# A minibinder for a Paenibacillus heme-degrading domain-containing protein

The binder covers a surface formed by the target's N-terminal loop and several helical stretches, where hydrophobic side chains lie among charged and polar ones. The target is a heme-degrading domain-containing protein from Paenibacillus, possibly a single domain of it. All structures and binding effects here are computed, not measured, and may be mistaken.

Target sequence: MIMMAATIEEVLQQERDMELDSFSAEDAFTLGMNVLEIAGKQSRGLVVSVRRNGKLLFYKAGTNTVIDQDDCIRQKTNVVNLHSHSSLYLFLKYDGDEQAYCQVNGVSSGDYALNGGCFPIKLRNAGMIGTVAVCGLTSEEEHMLCLNAISLLKRQQYKGEASSAK

Starting binder, 73 residues: KATKAELIEQAERVGKTTQELAARIKSILEELKNTSDEEELEDLKLDLKIAVVQFEYSSNYYARLLKQVKEAN

Predicted structure:
Amino acid sequence: MIMMAATIEEVLQQERDMELDSFSAEDAFTLGMNVLEIAGKQSRGLVVSVRRNGKLLFYKAGTNTVIDQDDCIRQKTNVVNLHSHSSLYLFLKYDGDEQAYCQVNGVSSGDYALNGGCFPIKLRNAGMIGTVAVCGLTSEEEHMLCLNAISLLKRQQYKGEASSAK
Amino acid sequence: KATKAELIEQAERVGKTTQELAARIKSILEELKNTSDEEELEDLKLDLKIAVVQFEYSSNYYARLLKQVKEAN
């Protein structure tokens, strides 16, 4: 996987480009499976969570994972839910300063973390509907994993539409 | 709001990444020709799938940036 350097502007563009036309429960399952497929052997140390409207629709903890990773996912998901932007965007915006972030936003450091690895799922006409979150790799690897998994879902949705259309 | 100069810089960065991804795909295809081990073949197919996904995104983004540059004053 090529690791691309990301500016705030590039991450915002990624978020716009990954907007979906639809996001069903079956799509949430596919998205979770896409994360695992792309991670390959690294999925053994990975926790993956997909939520839609707050409901957990996909969860997988690899064999080498620990309970702290569930908190990592929860904390990053809280950041994304509050701001409707990826956790990497918020990390870059605050230059990784979690203390400043929590003070400015009036939130507890125990419930919010600045680190890549949670990405908003947005619908073109309905805004944010859910999240995909991972924990077990580096900040940038986790962000790119989410991005690539959503991008693959978009291709899968397009192929399904193309098969139906004449 | 991005200036024309900023859009050109972004386009150059994304264009370079797109070229690197194209080279990566070619390299994986060459390795696939020379690989007979089943586990290595599966790893290469996954690498190819990821590289193609990244290339599609990067090339589409590059094309949009070039359009924005053309339209900027």
């Amino acid at each position: 996987m090529i690791m691309m350097a990301a500016t705030i502007e590039e991450v915002l563009q990624q978020e716009r480009d990954m907007e979906l036309d639809s996001f069903s429960a079956e799509d949430a399952f596919t998205l979770g499976m896409n994360v695992l497929e792309i991670a390959g052997k690294q999925s053994r140390g990975l926790v993956v969570s997909v939520r839609r409207n707050g409901k957990l629709l996909f969860y997988k903890a690899g064999t080498n994972t620990v309970i702290d990773q569930d908190d990592c996912i929860r904390q990053k998901t809280n950041v994304v839910n509050l701001h409707s932007h990826s956790s990497l965007y918020l990390f870059l915006k605050y230059d990784g300063d979690e203390q400043a972030y929590c003070q400015v936003n009036g939130v507890s450091s125990g419930d919010y973390a600045l680190n890549g690895g949670c990405f908003p799922i947005k619908l073109r006409n309905a805004g944010m509907i859910g999240t995909v979150a991972v924990c077990g790799l580096t900040s940038e690897e986790e962000h790119m994993l989410c991005l690539n998994a959503i991008s693959l879902l978009k291709r899968q949705q397009y192929k399904g539409e193309a098969s139906s259309a004449k | 709001k991005a200036t024309k100069a900023e859009l050109i810089e972004q386009a150059e960065r994304v264009g370079k990444t797109t070229q690197e991804l194209a080279a990566r795909i070619k390299s994986i295809l060459e390795e696939l020709k020379n690989t007979s081990d089943e586990e290595e073949l599966e790893d290469l197919k996954l690498d190819l799938k990821i590289a193609v996904v990244q290339f599609e995104y990067s090339s589409n983004y590059y094309a949009r940036l070039l359009k924005q540059v053309k339209e900027a004053n």

The binder's first helix lies against the target's Ile2, Met4 and Glu10. Its second helix reaches from the target's Glu37 and Ile38, past Asn148, Leu152 and Arg155, to Gln13 and Asp17. Each variant is made from the best design so far, called the reference, and compared with it. Mutations always refer to binder residues.

## The target's N-terminal loop and first helix

Does Arg24Glu make the modelled binder–target association less stable?

Yes, association is predicted to become less stable, so the starting design remains the reference. Arg24, on the binder's first helix, packs against the target's Ile2. Although arginine is charged, its long stalk can cover a hydrophobic neighbour. Glutamate is shorter and oppositely charged, and may provide poorer cover. The variant has no reliable docked position, so its contacts are unknown.

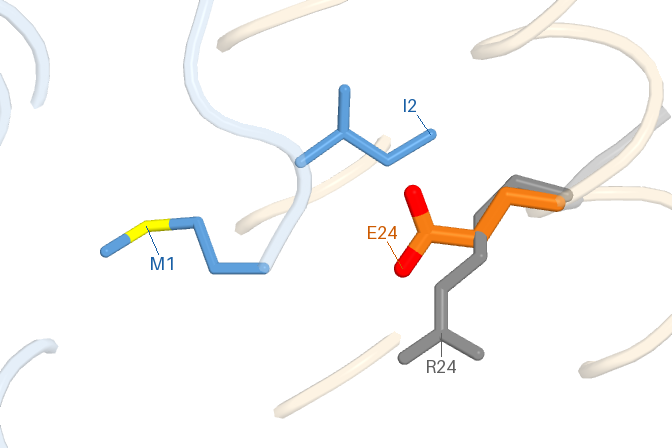
Arg24Glu near the target's Met1 and Ile2, with the old side chain gray, the new one orange and target residues blue. Dashes in these pictures mark polar contacts in a single prediction; the text follows the consensus of the predictions, so the two can differ.

Can I order Arg13Glu + Arg64Ala without expecting to lose binding?

No, predicted binding drops, and the pair is set aside. In the reference, Arg13 on the first helix forms a salt bridge with the target's Glu10, and Arg64 on the second forms one with Asp17. Glutamate could repel Glu10, while alanine offers Asp17 no charge. Either could be responsible, and the variant cannot be placed on the target with confidence.

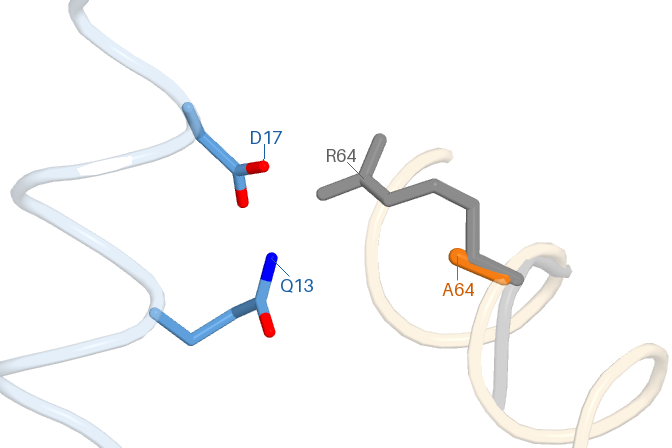
Arg64Ala near the target's Gln13 and Asp17, with the variant laid onto the reference's pose.

How is the computed thermodynamic favourability of binding affected by Arg64Tyr?

It goes down in the prediction, and Arg64 stays. Tyrosine is large and can donate a hydrogen bond, but it cannot replace a salt bridge to the target's Asp17. The variant's placement is uncertain, but this single mutation suggests that the position needs positive charge more than bulk.

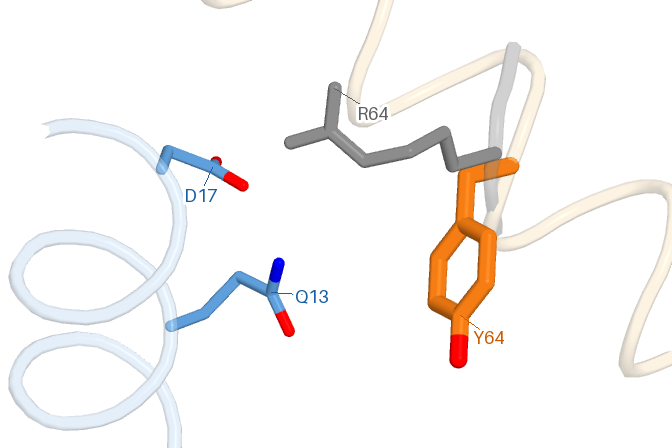
Arg64Tyr beside the target's Gln13 and Asp17.

Does the Asn60Asp + Tyr61Gln variant enhance predicted binding to the target?

Yes, it greatly enhances predicted binding and becomes the reference. On the second helix, Asn60 has no consistent partner, whereas the similarly sized, negative Asp60 forms a salt bridge with the target's Arg155. Next door, Tyr61 packs against the target's Gln13, while its replacement Gln61 only brushes Asp17.

The binder's Val53 also gains packing against the target's Asn148 and Leu152, and its Gln54 against Met1. The new charge pair and a better-seated helix are both plausible explanations, but neither mutation is tested alone.

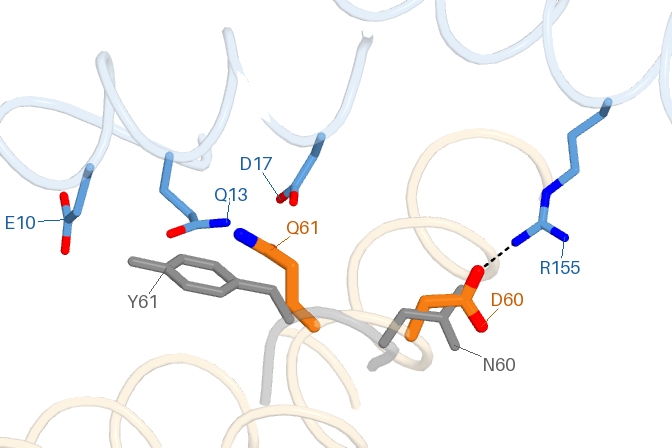
Asn60Asp + Tyr61Gln with the target's Glu10, Gln13, Asp17 and Arg155.

## Along the binder's second helix

Is predicted binding lower or higher after Leu46Ile + Gln61Lys?

It is predicted to be much lower, and neither mutation is kept. Leu46 packs against the target's Glu37, which Ile46 hardly reaches. Lys61 finds no lasting partner, losing even glutamine's light touch on Asp17. Elsewhere, the binder's Val53 gains contact with the target's Ser151, but its Tyr57 loses packing against Gln14. Isoleucine branches closer to the backbone than leucine and may unsettle the fit, though Lys61 could share the blame.

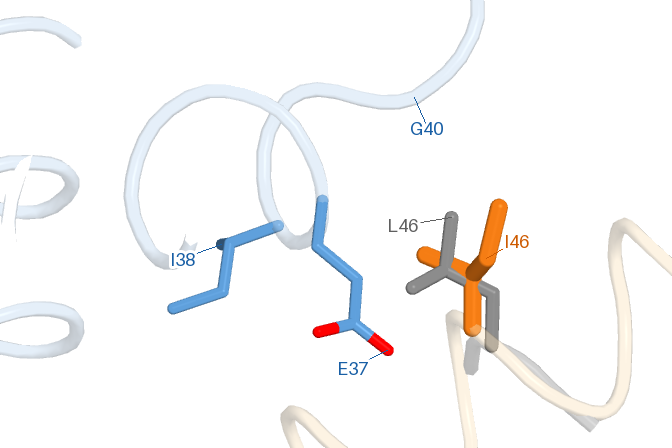
Leu46Ile near the target's Glu37, Ile38 and Gly40.

Does Ile50Leu make the modelled association less stable?

Yes, it is predicted to become far less stable, so Ile50 stays. Isoleucine here packs against the target's Met1 and Ile38. Leucine keeps these partners and adds Asn148, but the binder's Val53 loses its packing against that same Asn148, and Gln54 loses its packing against Ile2. The two side chains are isomers, so shape is the likely issue: leucine's more distant fork may crowd its neighbours. Gaining a partner need not improve the fit.

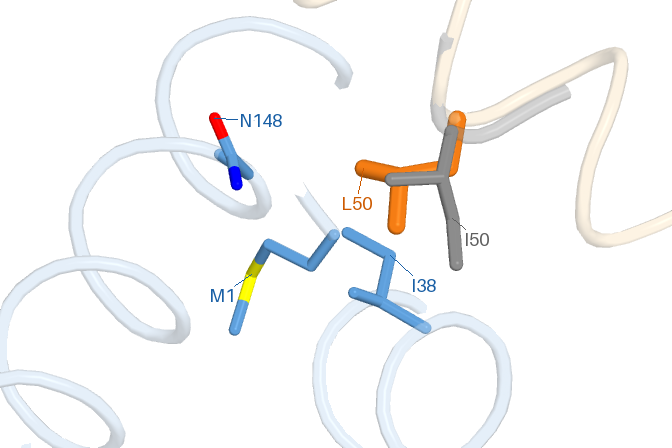
Ile50Leu among the target's Met1, Ile38 and Asn148.

Can I order Tyr57Ile + Arg64Ala without expecting to lose binding?

No, predicted binding drops sharply, and the reference stands. Tyr57 packs against the target's Met4, Gln14, Asp17 and Met18, and also hydrogen-bonds to Asp17. Isoleucine has neither the broad ring nor the hydroxyl, and Ala64 gives up the salt bridge to the same aspartate. No dependable pose emerges. Stripping Asp17 of its partners probably hurts, but the cost of losing the tyrosine is not isolated.

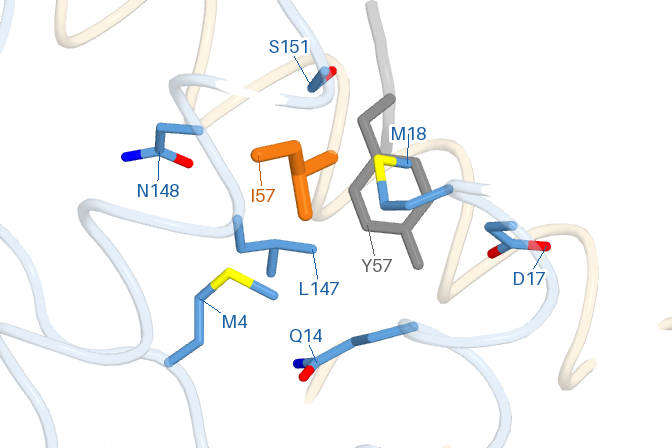
Tyr57Ile with target residues including Met4, Gln14, Asp17 and Met18.

How is the computed favourability of binding affected by Leu46Asn + Ile50Glu?

The prediction falls steeply, and both mutations are discarded. Leu46 normally rests on the target's Glu37, and Ile50 on Met1 and Ile38. Both replacements are polar, and a carboxylate at position 50 would be costly to bury against hydrophobic side chains. This remains an inference, since the variant's position on the target is unresolved.

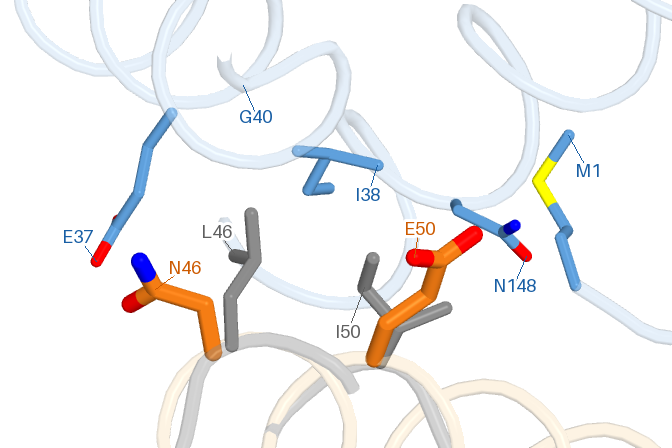
Leu46Asn + Ile50Glu near the target's Met1, Glu37 and Ile38, with the variant laid onto the reference's pose.

## Across both binder helices

Does the Thr17Val + Glu56Lys variant enhance predicted binding?

No, it reduces predicted binding and is not carried forward. In the reference, Thr17 on the first helix grazes the target's Met4. Glu56 on the second forms a salt bridge with the target's Arg155 and a hydrogen bond involving the backbone.

The variant docks differently, with Val17 lightly touching the target's Asp68 and Lys56 lacking a stable contact. Placing a positive charge opposite Arg155 is the likelier cause, although the loss of threonine's hydroxyl may contribute.

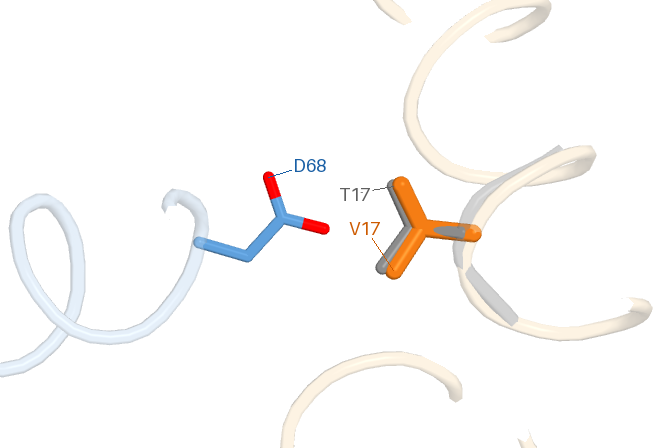
Thr17Val near the target's Asp68, with the old binder laid onto the new pose.

Is predicted binding lower or higher after Leu21Met + Ile50Leu?

It is computed to be far lower, leaving the reference unchanged. Leu21, on the first helix, packs against the target's Ile2, and Ile50 against Met1 and Ile38. The variant has no trustworthy pose. Because Ile50Leu alone already causes a large predicted loss, we learn little about the more flexible Met21 except that it fails to compensate.

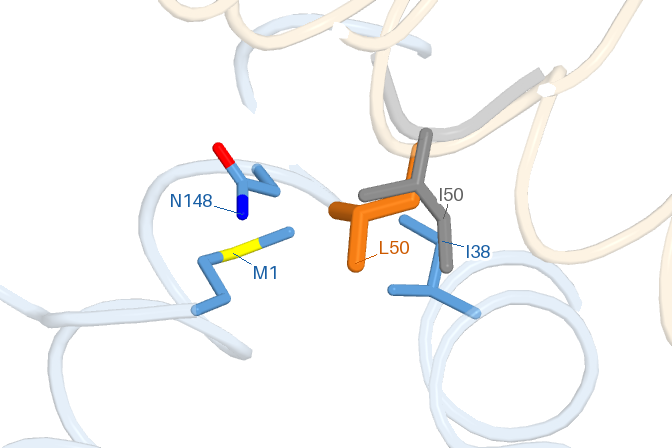
Ile50Leu near the target's Met1, Ile38 and Asn148.

## Around the target's Ile38 and its neighbours

Does Val53Ile make the modelled association less stable?

No, association is predicted to become more stable, and this variant is the new reference. Val53, in the middle of the second helix, packs against the target's Asn148 and Leu152. Isoleucine keeps both and also reaches Ile38. It preserves valine's branch near the backbone while adding one carbon, which appears to fill spare hydrophobic space.

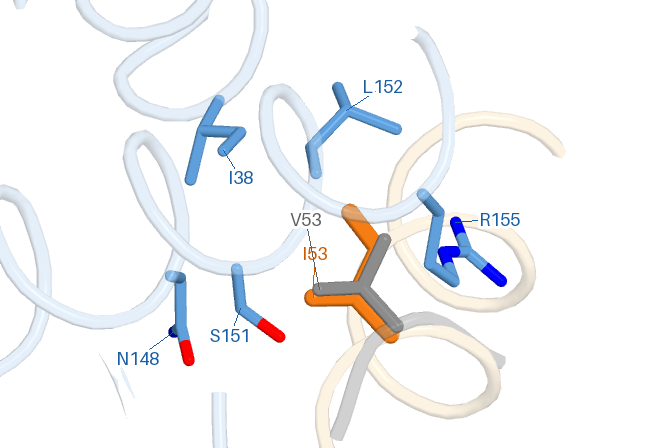
Val53Ile among the target's Ile38, Asn148, Ser151, Leu152 and Arg155.

Can I order Glu39Leu + Gln61Ile without expecting to lose binding?

No, a large drop in binding is predicted, so the pair is left behind. Glu39, early in the second helix, forms a salt bridge with the target's Lys41, whereas Leu39 makes no persistent contact. Gln61 skims the target's Gln13 and Asp17, and Ile61 skims only Asp17. The lost salt bridge is the clearest change, but a hydrophobic residue in the polar surroundings of position 61 may also be unfavourable.

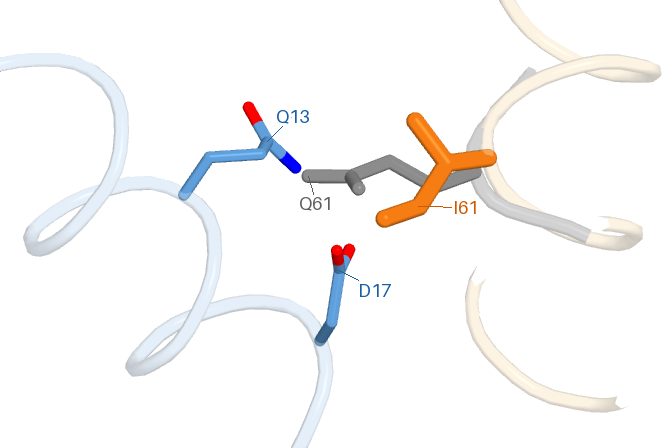
Gln61Ile beside the target's Gln13 and Asp17.

How is the computed favourability of binding affected by Ile53Tyr + Gln54Trp?

It goes down greatly in the prediction, and both original residues stay. Ile53 fits against the target's Ile38, Asn148 and Leu152. Gln54 packs against Met1 and Ile2 and hydrogen-bonds to the backbone of Ile2. Adjacent aromatic rings probably need more room than this region offers, though without a credible pose no particular clash can be identified.

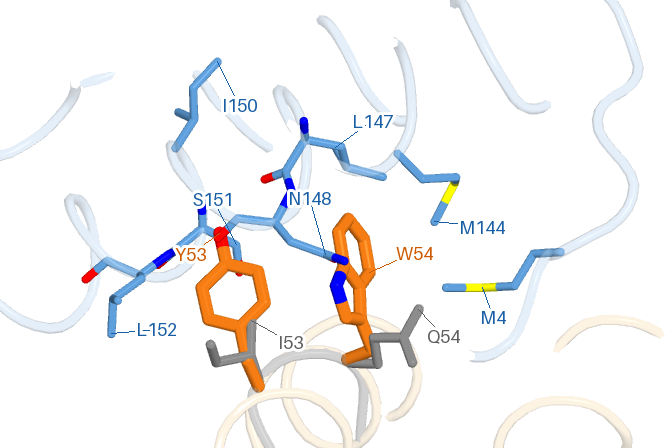
Ile53Tyr + Gln54Trp near the target's Met4, Met144, Asn148 and Leu152, with the variant laid onto the reference's pose.

## The target's Glu9, Glu10 and N-terminus

Does the Arg13Leu variant enhance predicted binding?

No, predicted binding is essentially unaltered, and the reference keeps Arg13. Leucine gives up the salt bridge to the target's Glu10 and makes only a glancing contact there. The binder's Gln54 also loses its packing against Ile2. Neither loss seems to matter much here, perhaps because a salt bridge at the edge of an interface competes with water.

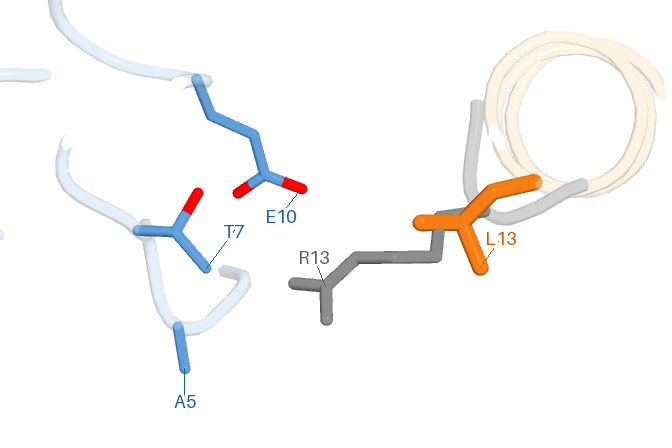
Arg13Leu near the target's Ala5, Thr7 and Glu10.

Is predicted binding lower or higher after Gln10Lys + Arg13Lys?

It is predicted to be higher, and both lysines enter the reference. The binder's Gln10 scarcely meets the target's Glu9, but Lys10 forms a salt bridge with it. One turn along the first helix, Lys13 retains arginine's bridge to the target's Glu10. Gln54 again loses its packing against Ile2. The added charge pair is a reasonable explanation for the gain, although the mutations are not separated.

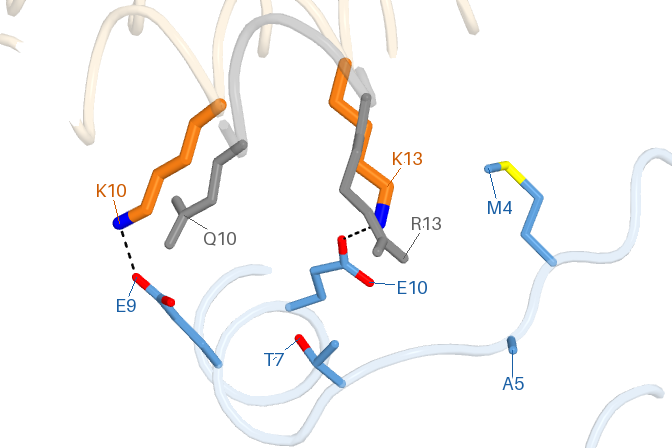
Gln10Lys + Arg13Lys with target residues including Glu9 and Glu10.

Does Lys10Arg + Gln54Thr make the modelled association less stable?

Yes, it is predicted to become much less stable, and neither mutation is adopted. Arg10 keeps the positive charge but trades the salt bridge with the target's Glu9 for a faint contact. Gln54 packs against Met1 and hydrogen-bonds to the backbone of Ile2, while the shorter Thr54 merely grazes Asn148. New packing between the binder's Leu46 and the target's Ile38 does not compensate. Releasing the target's N-terminus may matter most, but both mutations remove an interaction.

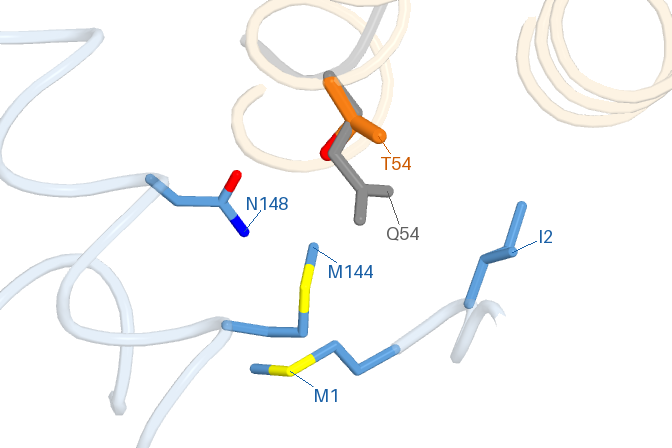
Gln54Thr near the target's Met1, Ile2, Met144 and Asn148.

## The second helix from Leu46 to Arg64

Can I order Leu46Gln + Arg64Met without expecting to lose binding?

No, binding is predicted to fall substantially, so the reference holds. Leu46 now sits only loosely against the target's Glu37, Ile38 and Gly40, and Gln46 hydrogen-bonds to the backbone of Glu37 and Ile38. Met64, however, loses the salt bridge to Asp17 and finds no regular partner. That fits the earlier results at position 64, although the new hydrogen bonds do not prove that Gln46 is harmless.

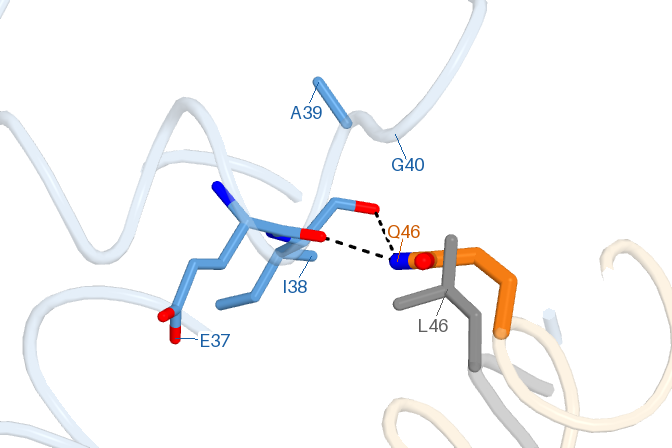
Leu46Gln beside the target's Glu37, Ile38, Ala39 and Gly40.

How is the computed favourability of binding affected by Ile50Val + Glu56Asp?

It is about the same in the prediction, and the reference is retained. Val50 packs against the target's Met1 and Ile38, as isoleucine does. Asp56 loses the backbone hydrogen bond with Arg155 but keeps the packing and the salt bridge. Both mutations shorten a side chain while preserving its character. Valine shares isoleucine's early branch, which may explain why it seems tolerated where leucine is not.

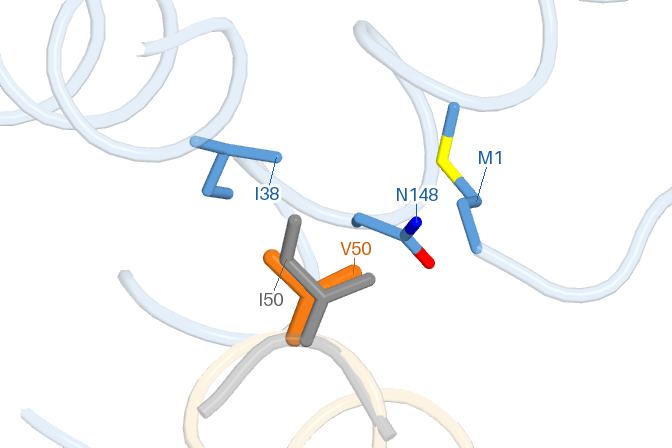
Ile50Val among the target's Met1, Ile38 and Asn148.

## The whole interface

The best design carries Gln10Lys + Arg13Lys + Val53Ile + Asn60Asp + Tyr61Gln. It is predicted to bind far better than the starting design, and its interface is modelled with confidence.

Final binder: KATKAELIEKAEKVGKTTQELAARIKSILEELKNTSDEEELEDLKLDLKIAVIQFEYSSDQYARLLKQVKEAN

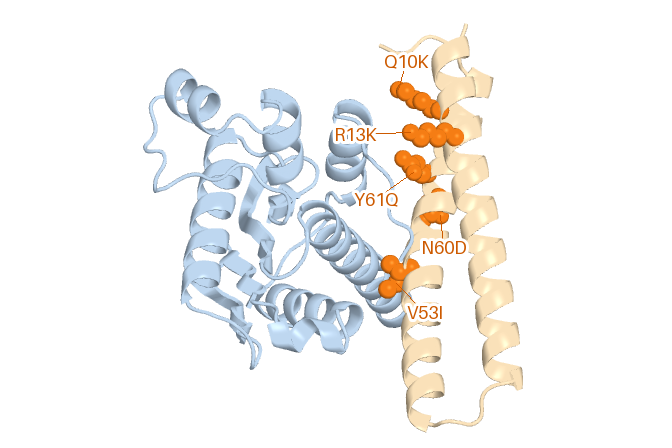
The final complex, with the target pale blue, the binder pale orange and the side chains that differ from the start as orange spheres.

At the centre, the predictions favor compact hydrophobic side chains that branch near the backbone. That means isoleucine, or possibly valine, at binder position 50 against the target's Met1 and Ile38, and isoleucine at 53 against Ile38, Asn148 and Leu152. The favored designs also keep Gln54 bonded to the target's N-terminal backbone, Tyr57 spread over Gln14, Asp17 and Met18, and Leu21 and Arg24 covering Ile2. Leu46 and Gln61 stay too, though their replacements are only tested alongside other mutations.

Around this centre, the predictions favor complementary charges: acidic residues at binder positions 56 and 60 for the target's Arg155, Glu39 for Lys41, Arg64 for Asp17, and lysines at 10 and 13 for Glu9 and Glu10. Position 13 can give up its charge with little predicted cost, whereas position 64 appears to need it.

The single mutations argue against leucine at 50, glutamate at 24 and tyrosine at 64. Less directly, the paired mutations argue against a charge at 50, large rings at 53 and 54, a shortened side chain at 54, loss of the ring at 57, and a positive charge facing the target's Arg155.